Minibinder variants against bacteriophage lambda head decoration protein D

The target was bacteriophage lambda head decoration protein D, from Alphaproteobacteria; the sequence used may be a single domain of it. Its site was a largely nonpolar face of beta strands, bordered by loops and a short N-terminal helix.

Target sequence: MRDLISNIGAELALVPAVKTAAGEGPAIDLLGFGRIAFLVTTGAIAGDGDFGVKVQESDSPSPETFTDADAAVVDSTAPVSLGANATYKLGYRGFRRYVRLALTKAGGTSIAAGAVAVLGDVQRRPAA

Starting binder, 64 residues: GDDYDPNSYYSRREKRILFRILQRPVEKLFLGIFKATGITSPKLKRKLRRDANKLLREIIDELF

A model of the two together, with the target as the first chain:
């Protein structure tokens, strides 16, 4: 029987908190995994908070090396402006070793938000 | 439809086990959000959990 725990991961992608500024989650190392997806949840918005979320990627864990992942490698259910009390998923199909979520701010005061990442190994898919 | 995917390494039963395992970090996320915002409405809490569980099932089908 396959050991299901050894081929999965769950990582913090954004610390759950009231966010007042743009900011990034921790770098998530994809070594040993083939795929990652993010589950983002929002709570209350205050002061017309206008926040977004995007996936960033890098070959290095250093914060300065991260850049926005190309839209062609990101599948997102999140709108440009995040809604209150909502849940979204984002998937990354790119090839960089490190990814992170970045919370963006276009205006307003705040949003309550947090996120987790799910890491999986999909290399076992049969050829079609 | 069903959760069956003949191109997946994991069976439907194995995906249900993965879902139960991954619910723990998802619930921790909700507790953090509820605490940060002071959400007390049971109806809103149930909605947010239901929506997240639906997306988690989709993520498992995509990744596994």
């Amino acid at each position: 029987m396959r050991d299901l725990i050894s081929n999965i991961g769950a990582e913090l992608a954004l610390v759950p908190a009231v966010k007042t500024a743009a900011g990034e989650g921790p770098a998530i190392d994809l070594l040993g995994f083939g795929r990652i997806a993010f589950l983002v949840t929002t709570g209350a918005i205050a002061g017309d908070g206008d926040f977004g979320v995007k996936v960033q990627e890098s070959d290095s864990p250093s914060p300065e090396t991260f850049t926005d992942a190309d839209a062609a490698v990101v599948d997102s259910t999140a709108p440009v402006s995040l809604g209150a009390n909502a849940t979204y998923k984002l998937g990354y199909r790119g090839f960089r070793r490190y990814v992170r979520l970045a919370l963006t701010k276009a205006g307003g005061t705040s949003i309550a938000a947090g996120a987790v990442a799910v890491l999986g190994d999909v290399q076992r898919r049969p050829a079609a | 439809g069903d959760d069956y995917d003949p191109n997946s390494y994991y069976s439907r039963r194995e995906k249900r086990i993965l879902f139960r395992i991954l619910q723990r970090p998802v619930e921790k996320l909700f507790l953090g959000i509820f605490k940060a915002t002071g959400i007390t409405s049971p109806k809103l809490k149930r909605k947010l959990r239901r929506d997240a569980n639906k997306l988690l099932r989709e993520i498992i089908d995509e990744l596994f």

The binder lay across this face as two helices. The first ran from target L4 and I8 past V116 to T41 and A112. The second returned from target N85, over L39 and A37, to R35, with binder E58 and E62 forming salt bridges to target K89.

All structures and changes in binding described here came from computation, not measurement. Each variant was made from the reference, meaning the best design so far, and compared with it. Swaps always name binder residues.

Variant 1. The thing to know about I33L was that it strengthened the predicted interaction with the target. Isoleucine had rested against target P16, A113 and G114, whereas leucine kept A113 and turned toward T41 and A112. Far from the swap, binder Y9 gained a backbone hydrogen bond and E14 a salt bridge, both with target R2, so the benefit may not have been purely local. This variant became the reference.

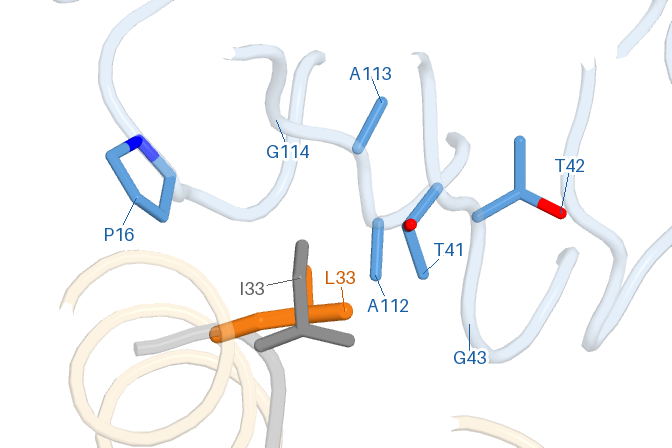
I33L near target P16, T41, A112 and A113, with the old side chain in gray, the new one in orange and target residues in blue. These views use one predicted model apiece and draw its polar contacts as dashes; the description keeps to bonds found in a majority of the models.

Variant 2. Taken on its own, Y10E appeared to disfavor binding in the model. The loop tyrosine had covered target R2 and L4, but glutamate found no lasting partner. Binder Y9 also lost its hydrogen bond to target R2 and its contact with V122, and binder I17 came away from target L4. The ring probably supplied a broad nonpolar surface that a carboxylate could not replace, even near an arginine. Y10 was kept.

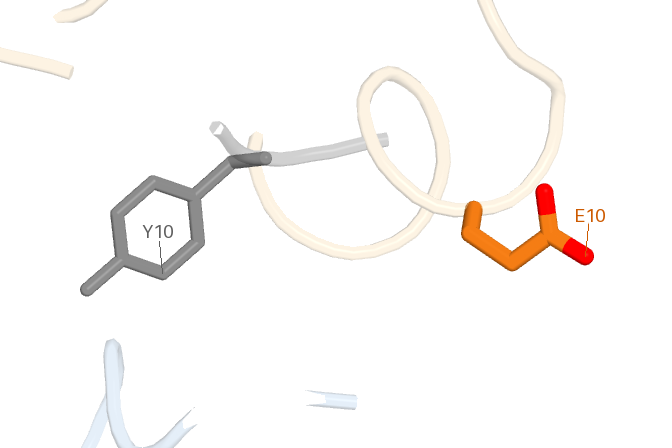
Y10E, with the old binder laid onto the new pose and no target residue near enough to draw.

Variant 3. The binder was changed by L18I+P25A+L33I, and what followed for predicted binding was no net effect. All three swaps lay in the first helix. Binder I18 held target I8 but let go of L4, while A25 only grazed target V116 and the A10 that proline had covered. Binder I33 exchanged target T41 and A112 for P16. The thinner contacts did not explain the even result, and opposing effects could not be excluded. The reference stood.

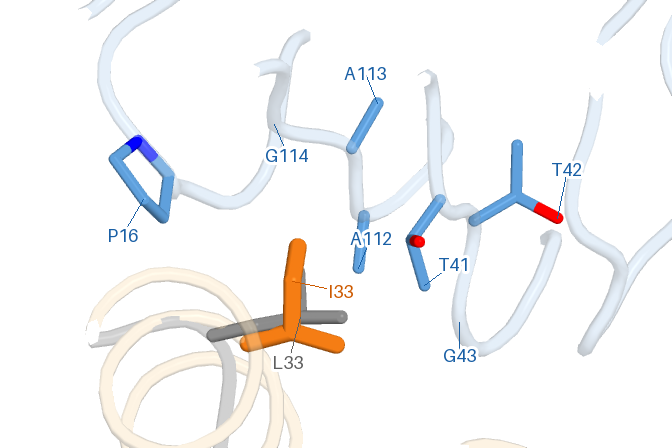
L33I among target P16, T41, A112 and A113.

Variant 4. With I21M+L55W+L63V applied, modelled binding was sharply reduced. In the reference, binder I21 had met target I8, L55 had sat against target L39, T87, Y88 and K89, and L63 against target R35, I36, A37 and V118. The variant could not be placed reliably on the target, leaving no new contacts to read. Crowding by the bulky tryptophan was plausible, but no single swap could be blamed. All three were dropped.

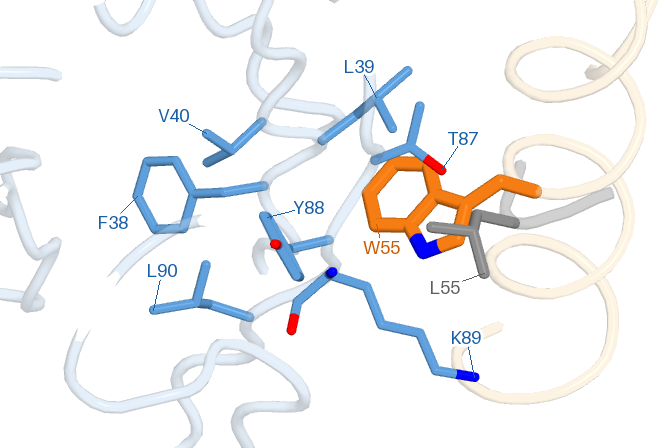
L55W beside target L39, T87, Y88 and K89.

Variant 5. When E62V was made, computed binding stayed put. Valine, near the end of the second helix, kept the backbone hydrogen bond to target R35 but gave up the salt bridge to K89. That charge pair seemed dispensable, perhaps because binder E58 could serve the same lysine. The swap was not carried forward.

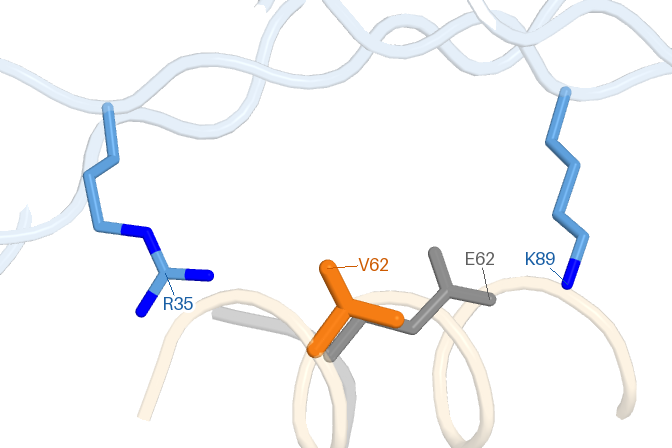
E62V with target R35 and K89.

Variant 6. With L48V, the design was predicted to rank below the reference as a binder. Leucine had reached from the second helix to target N85, whereas valine only brushed T41, N85 and T87. Binder F30 also lost its hold on target T41. The shorter side chain probably left this edge of the interface underfilled, and L48 stayed.

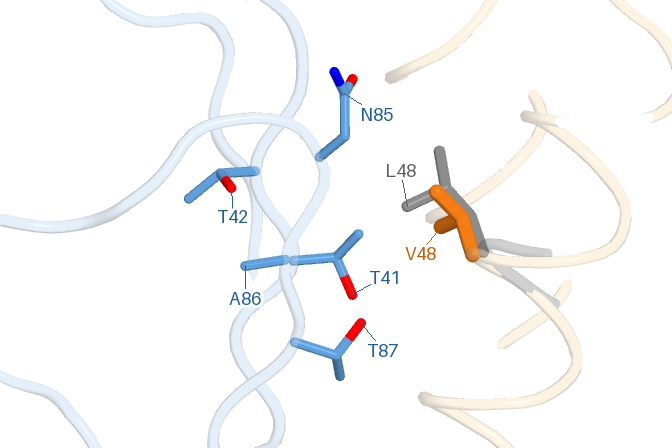
L48V facing target T41, N85 and T87.

Variant 7. The main point about F64V was that it weakened the modelled interaction. The terminal phenylalanine had lain against target I8 and G120. Valine made only glancing contact with I8 and V122, and binder I21 slipped off target I8 as well. A large nonpolar group seemed to hold this hydrophobic cluster together, so F64 was retained.

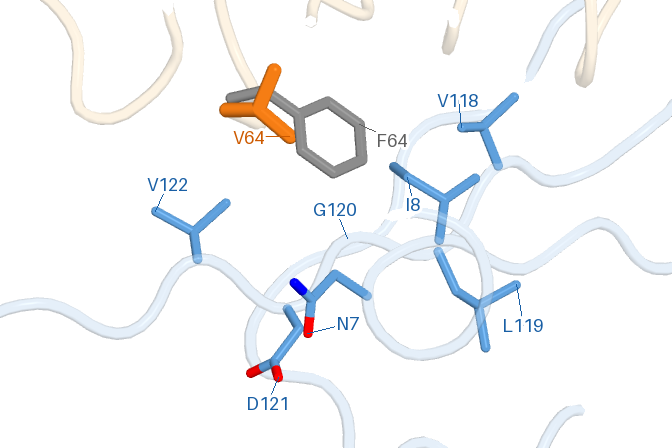
F64V near target I8, G120 and V122.

Variant 8. By itself, N7E appeared binding-neutral in the prediction. Neither asparagine nor glutamate at this position in the binder's N-terminal loop engaged the target consistently, so the added charge had no evident partner. Binder Y9 lost contact with target V122, as it had in variants 3 and 5, again without apparent cost. The reference was unchanged.

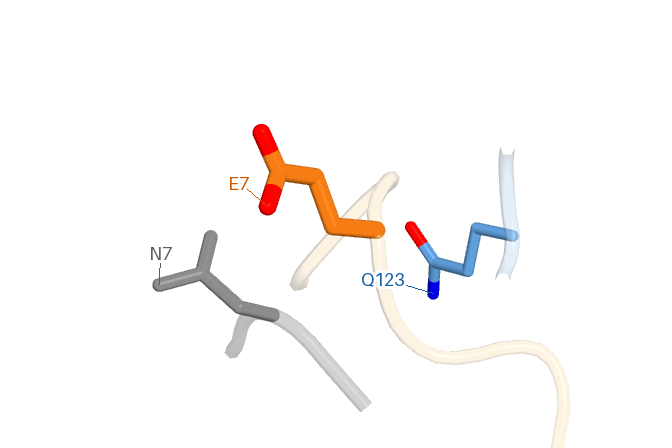
N7E and target Q123, with the old binder superimposed on the new pose.

Variant 9. The binder was altered by Y10E+V26Y+L63F, and the predicted consequence was impaired binding. Binder Y26 met target L39 as valine had, F63 extended leucine's footprint to target L119 and G120, and binder L56 picked up target L39. However, E10 again lost target R2 and L4, and the polar links from binder Y9 and E14 to R2 disappeared. Variant 2 made Y10E the likeliest cause, though the other swaps were not tested alone. None was kept.

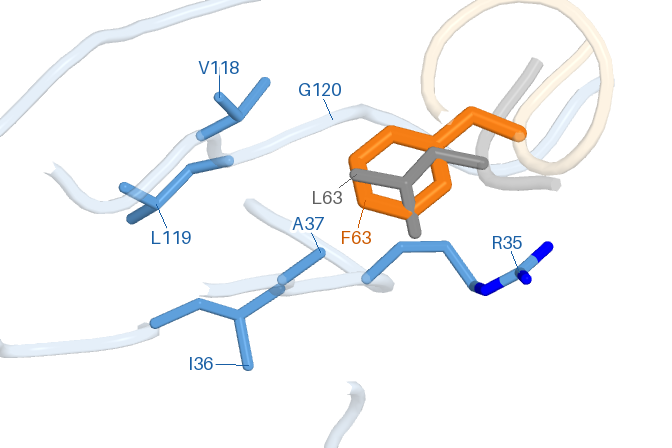
L63F against target R35, A37, V118, L119 and G120.

Variant 10. With N7Q applied, binding was expected to be maintained. Glutamine preserved the amide and added a methylene, but like asparagine it formed no persistent contact with the target. Together with variant 8, this suggested that binder position 7 contributed little to the interface. The reference kept N7.

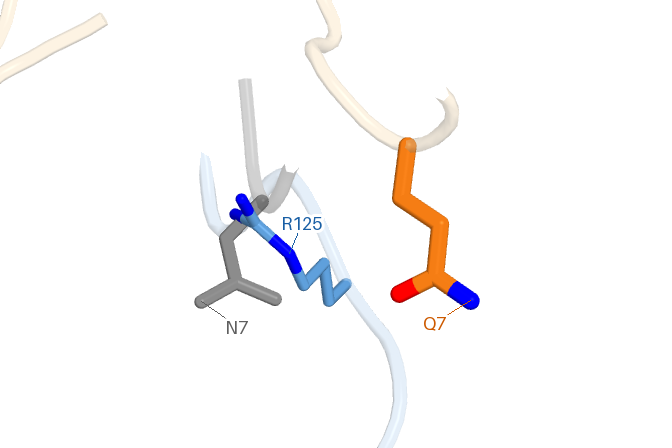
N7Q and target R125, with the old binder overlaid on the new pose.

Variant 11. When L55V was made, predicted binding went up. Valine in the second helix retained target L39, T87 and K89 and released Y88. Contacts shifted elsewhere too: binder L29 gained target T41, L33 moved from target T41 to P16, and E62 settled against target K89, while binder L18 left target L4. A side chain branched at its beta carbon may have seated the helix better on these strands. This variant, carrying I33L+L55V, became the reference.

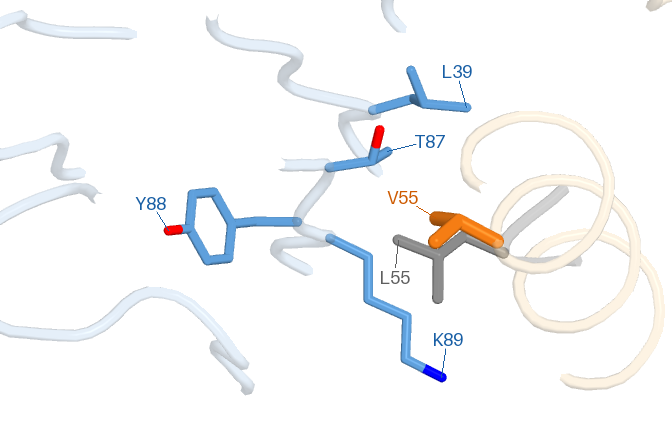
L55V over target L39, T87, Y88 and K89.

Variant 12. With A36V, the binder ranked alongside the reference in computed binding. Both side chains touched target A17 from late in the first helix. The extra methyl groups found no new partner, and neighboring binder T37 lost target A112. There seemed to be room for valine but no reward, and A36 remained.

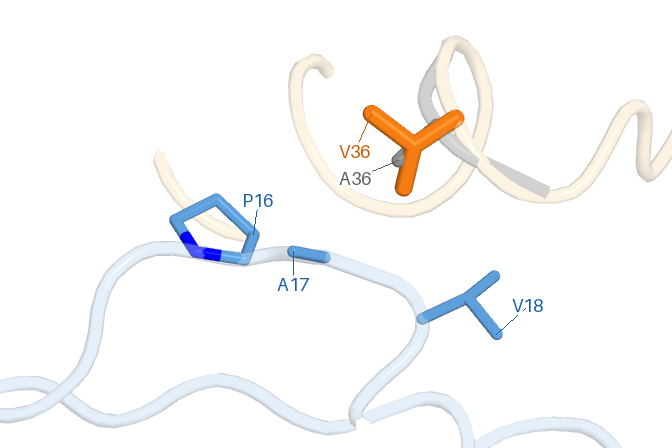
A36V next to target P16, A17 and V18.

Variant 13. The thing to note about F30L+L33I+T37S was that it strengthened the predicted interaction. Binder L30 met target T41 as phenylalanine had, and I33 kept target P16 and A113 while trading A112 for T41. Where threonine had leaned on target A112, S37 lay against target G43 and hydrogen-bonded to the backbone of A44. Binder L18 also regained target L4. A small hydroxyl pairing with exposed backbone was an attractive explanation, but the swaps came together and shared the credit. This variant became the reference.

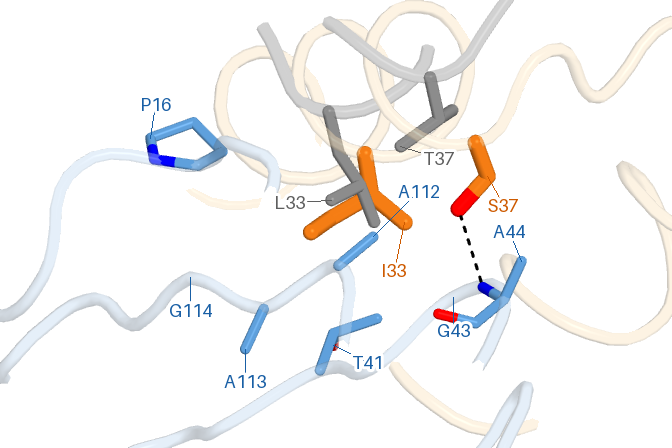
L33I and T37S with target P16, T41, G43, A44 and A113.

Variant 14. Taken as a set, D2E+Y4E+L48M appeared neutral for modelled binding. Binder position 2 stayed clear of the target, E4 lost the tyrosine's contact with target R125, and M48 reached target N85 as leucine had. Binder Y9 and E14 released target R2, while binder Y9, L29 and S37 gained contact with target R124, T41 and A44, respectively. Gains and losses may have balanced. The set was not adopted.

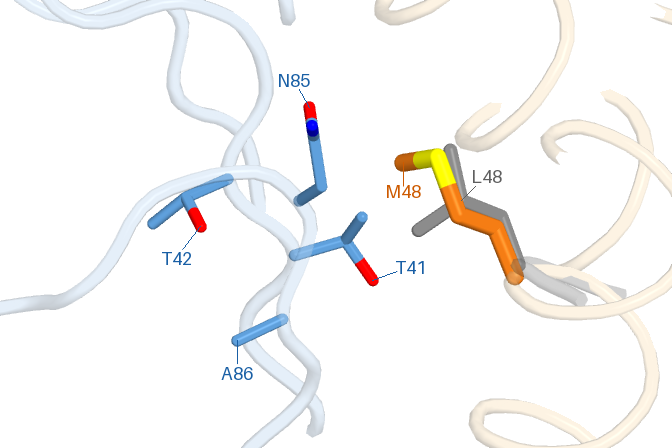
L48M near target T41, T42, N85 and A86.

Variant 15. The binder was changed by I33H, with no net effect on computed binding. Histidine kept target T41, exchanged P16 and A113 for T42 and A112, and hydrogen-bonded to the T42 backbone. Binder V26 and L29 gained target L39 and T41, respectively, but binder S37 lost its bond to target A44. One hydrogen bond may simply have replaced another. I33 stayed.

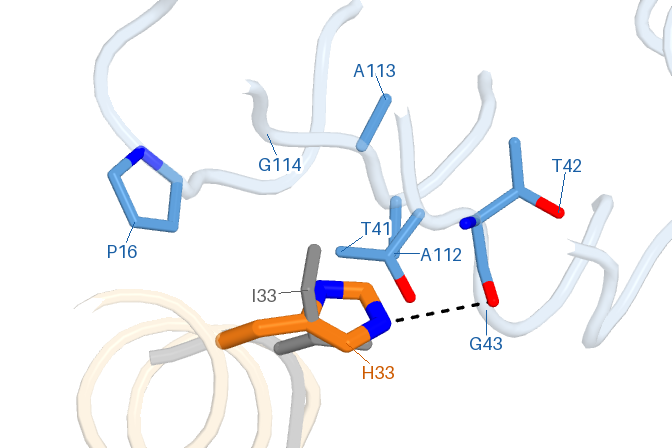
I33H among target P16, T41, T42, A112 and A113.

Variant 16. With V55I in place, predicted binding was maintained. Isoleucine touched target L39, T87 and K89 just as valine did, and binder Y9 picked up target R124. Because isoleucine is the same size as leucine, the advantage in variant 11 seemed to owe more to branching near the backbone than to smaller volume. The reference kept V55.

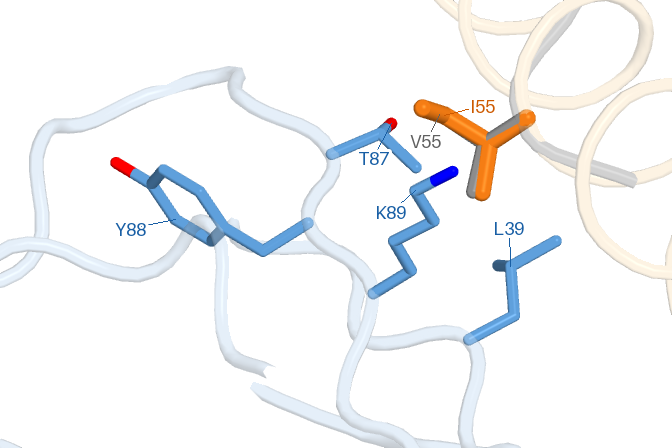
V55I beside target L39, T87, Y88 and K89.

The best design was variant 13, which ranked far above the start in predicted binding and had a confidently modelled interface. It differed from the start by F30L+T37S+L55V, position 33 having returned to isoleucine.

Final sequence: GDDYDPNSYYSRREKRILFRILQRPVEKLLLGIFKASGITSPKLKRKLRRDANKVLREIIDELF

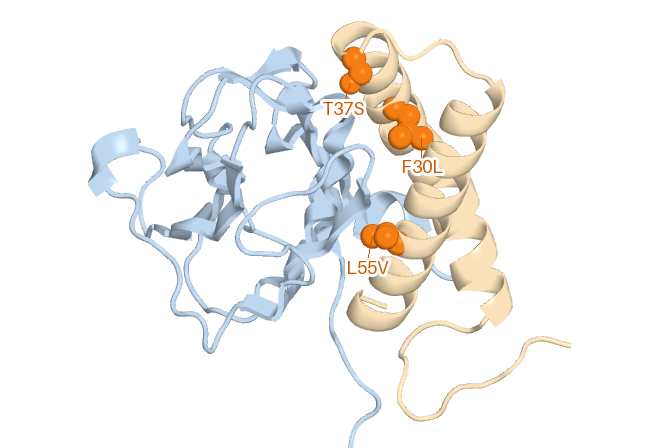
The whole final complex, with the target in pale blue, the binder in pale orange and side chains that differ from the start as orange spheres.

Overall, the predictions favored a continuous nonpolar face over the target's strands and short helix. Binder I17, L18, I21 and L22 covered the patch around target L4 and I8, binder L29 lay over target P16 and G114 to V116, and binder I59 and L63 covered target A37 and V118. Polar contacts lined the edge, from binder S37 and K47 to the backbone of target A44 and N85, and from binder E58 and E62 to target K89, although the charge on E62 was expendable.

On the binder, the predictions preferred aromatic rings at 10 and 64, a side chain with the reach of leucine or methionine at 48, and beta-branched valine or isoleucine at 55. Leucine beat isoleucine at 33 in the starting background, yet L30, I33 and S37 were later favored as a group, and histidine then served about as well at 33. Positions 7 and 36 tolerated the swaps tried. The changes to avoid, as modelled, were glutamate at 10, valine at 48 or 64, and the combination I21M+L55W+L63V.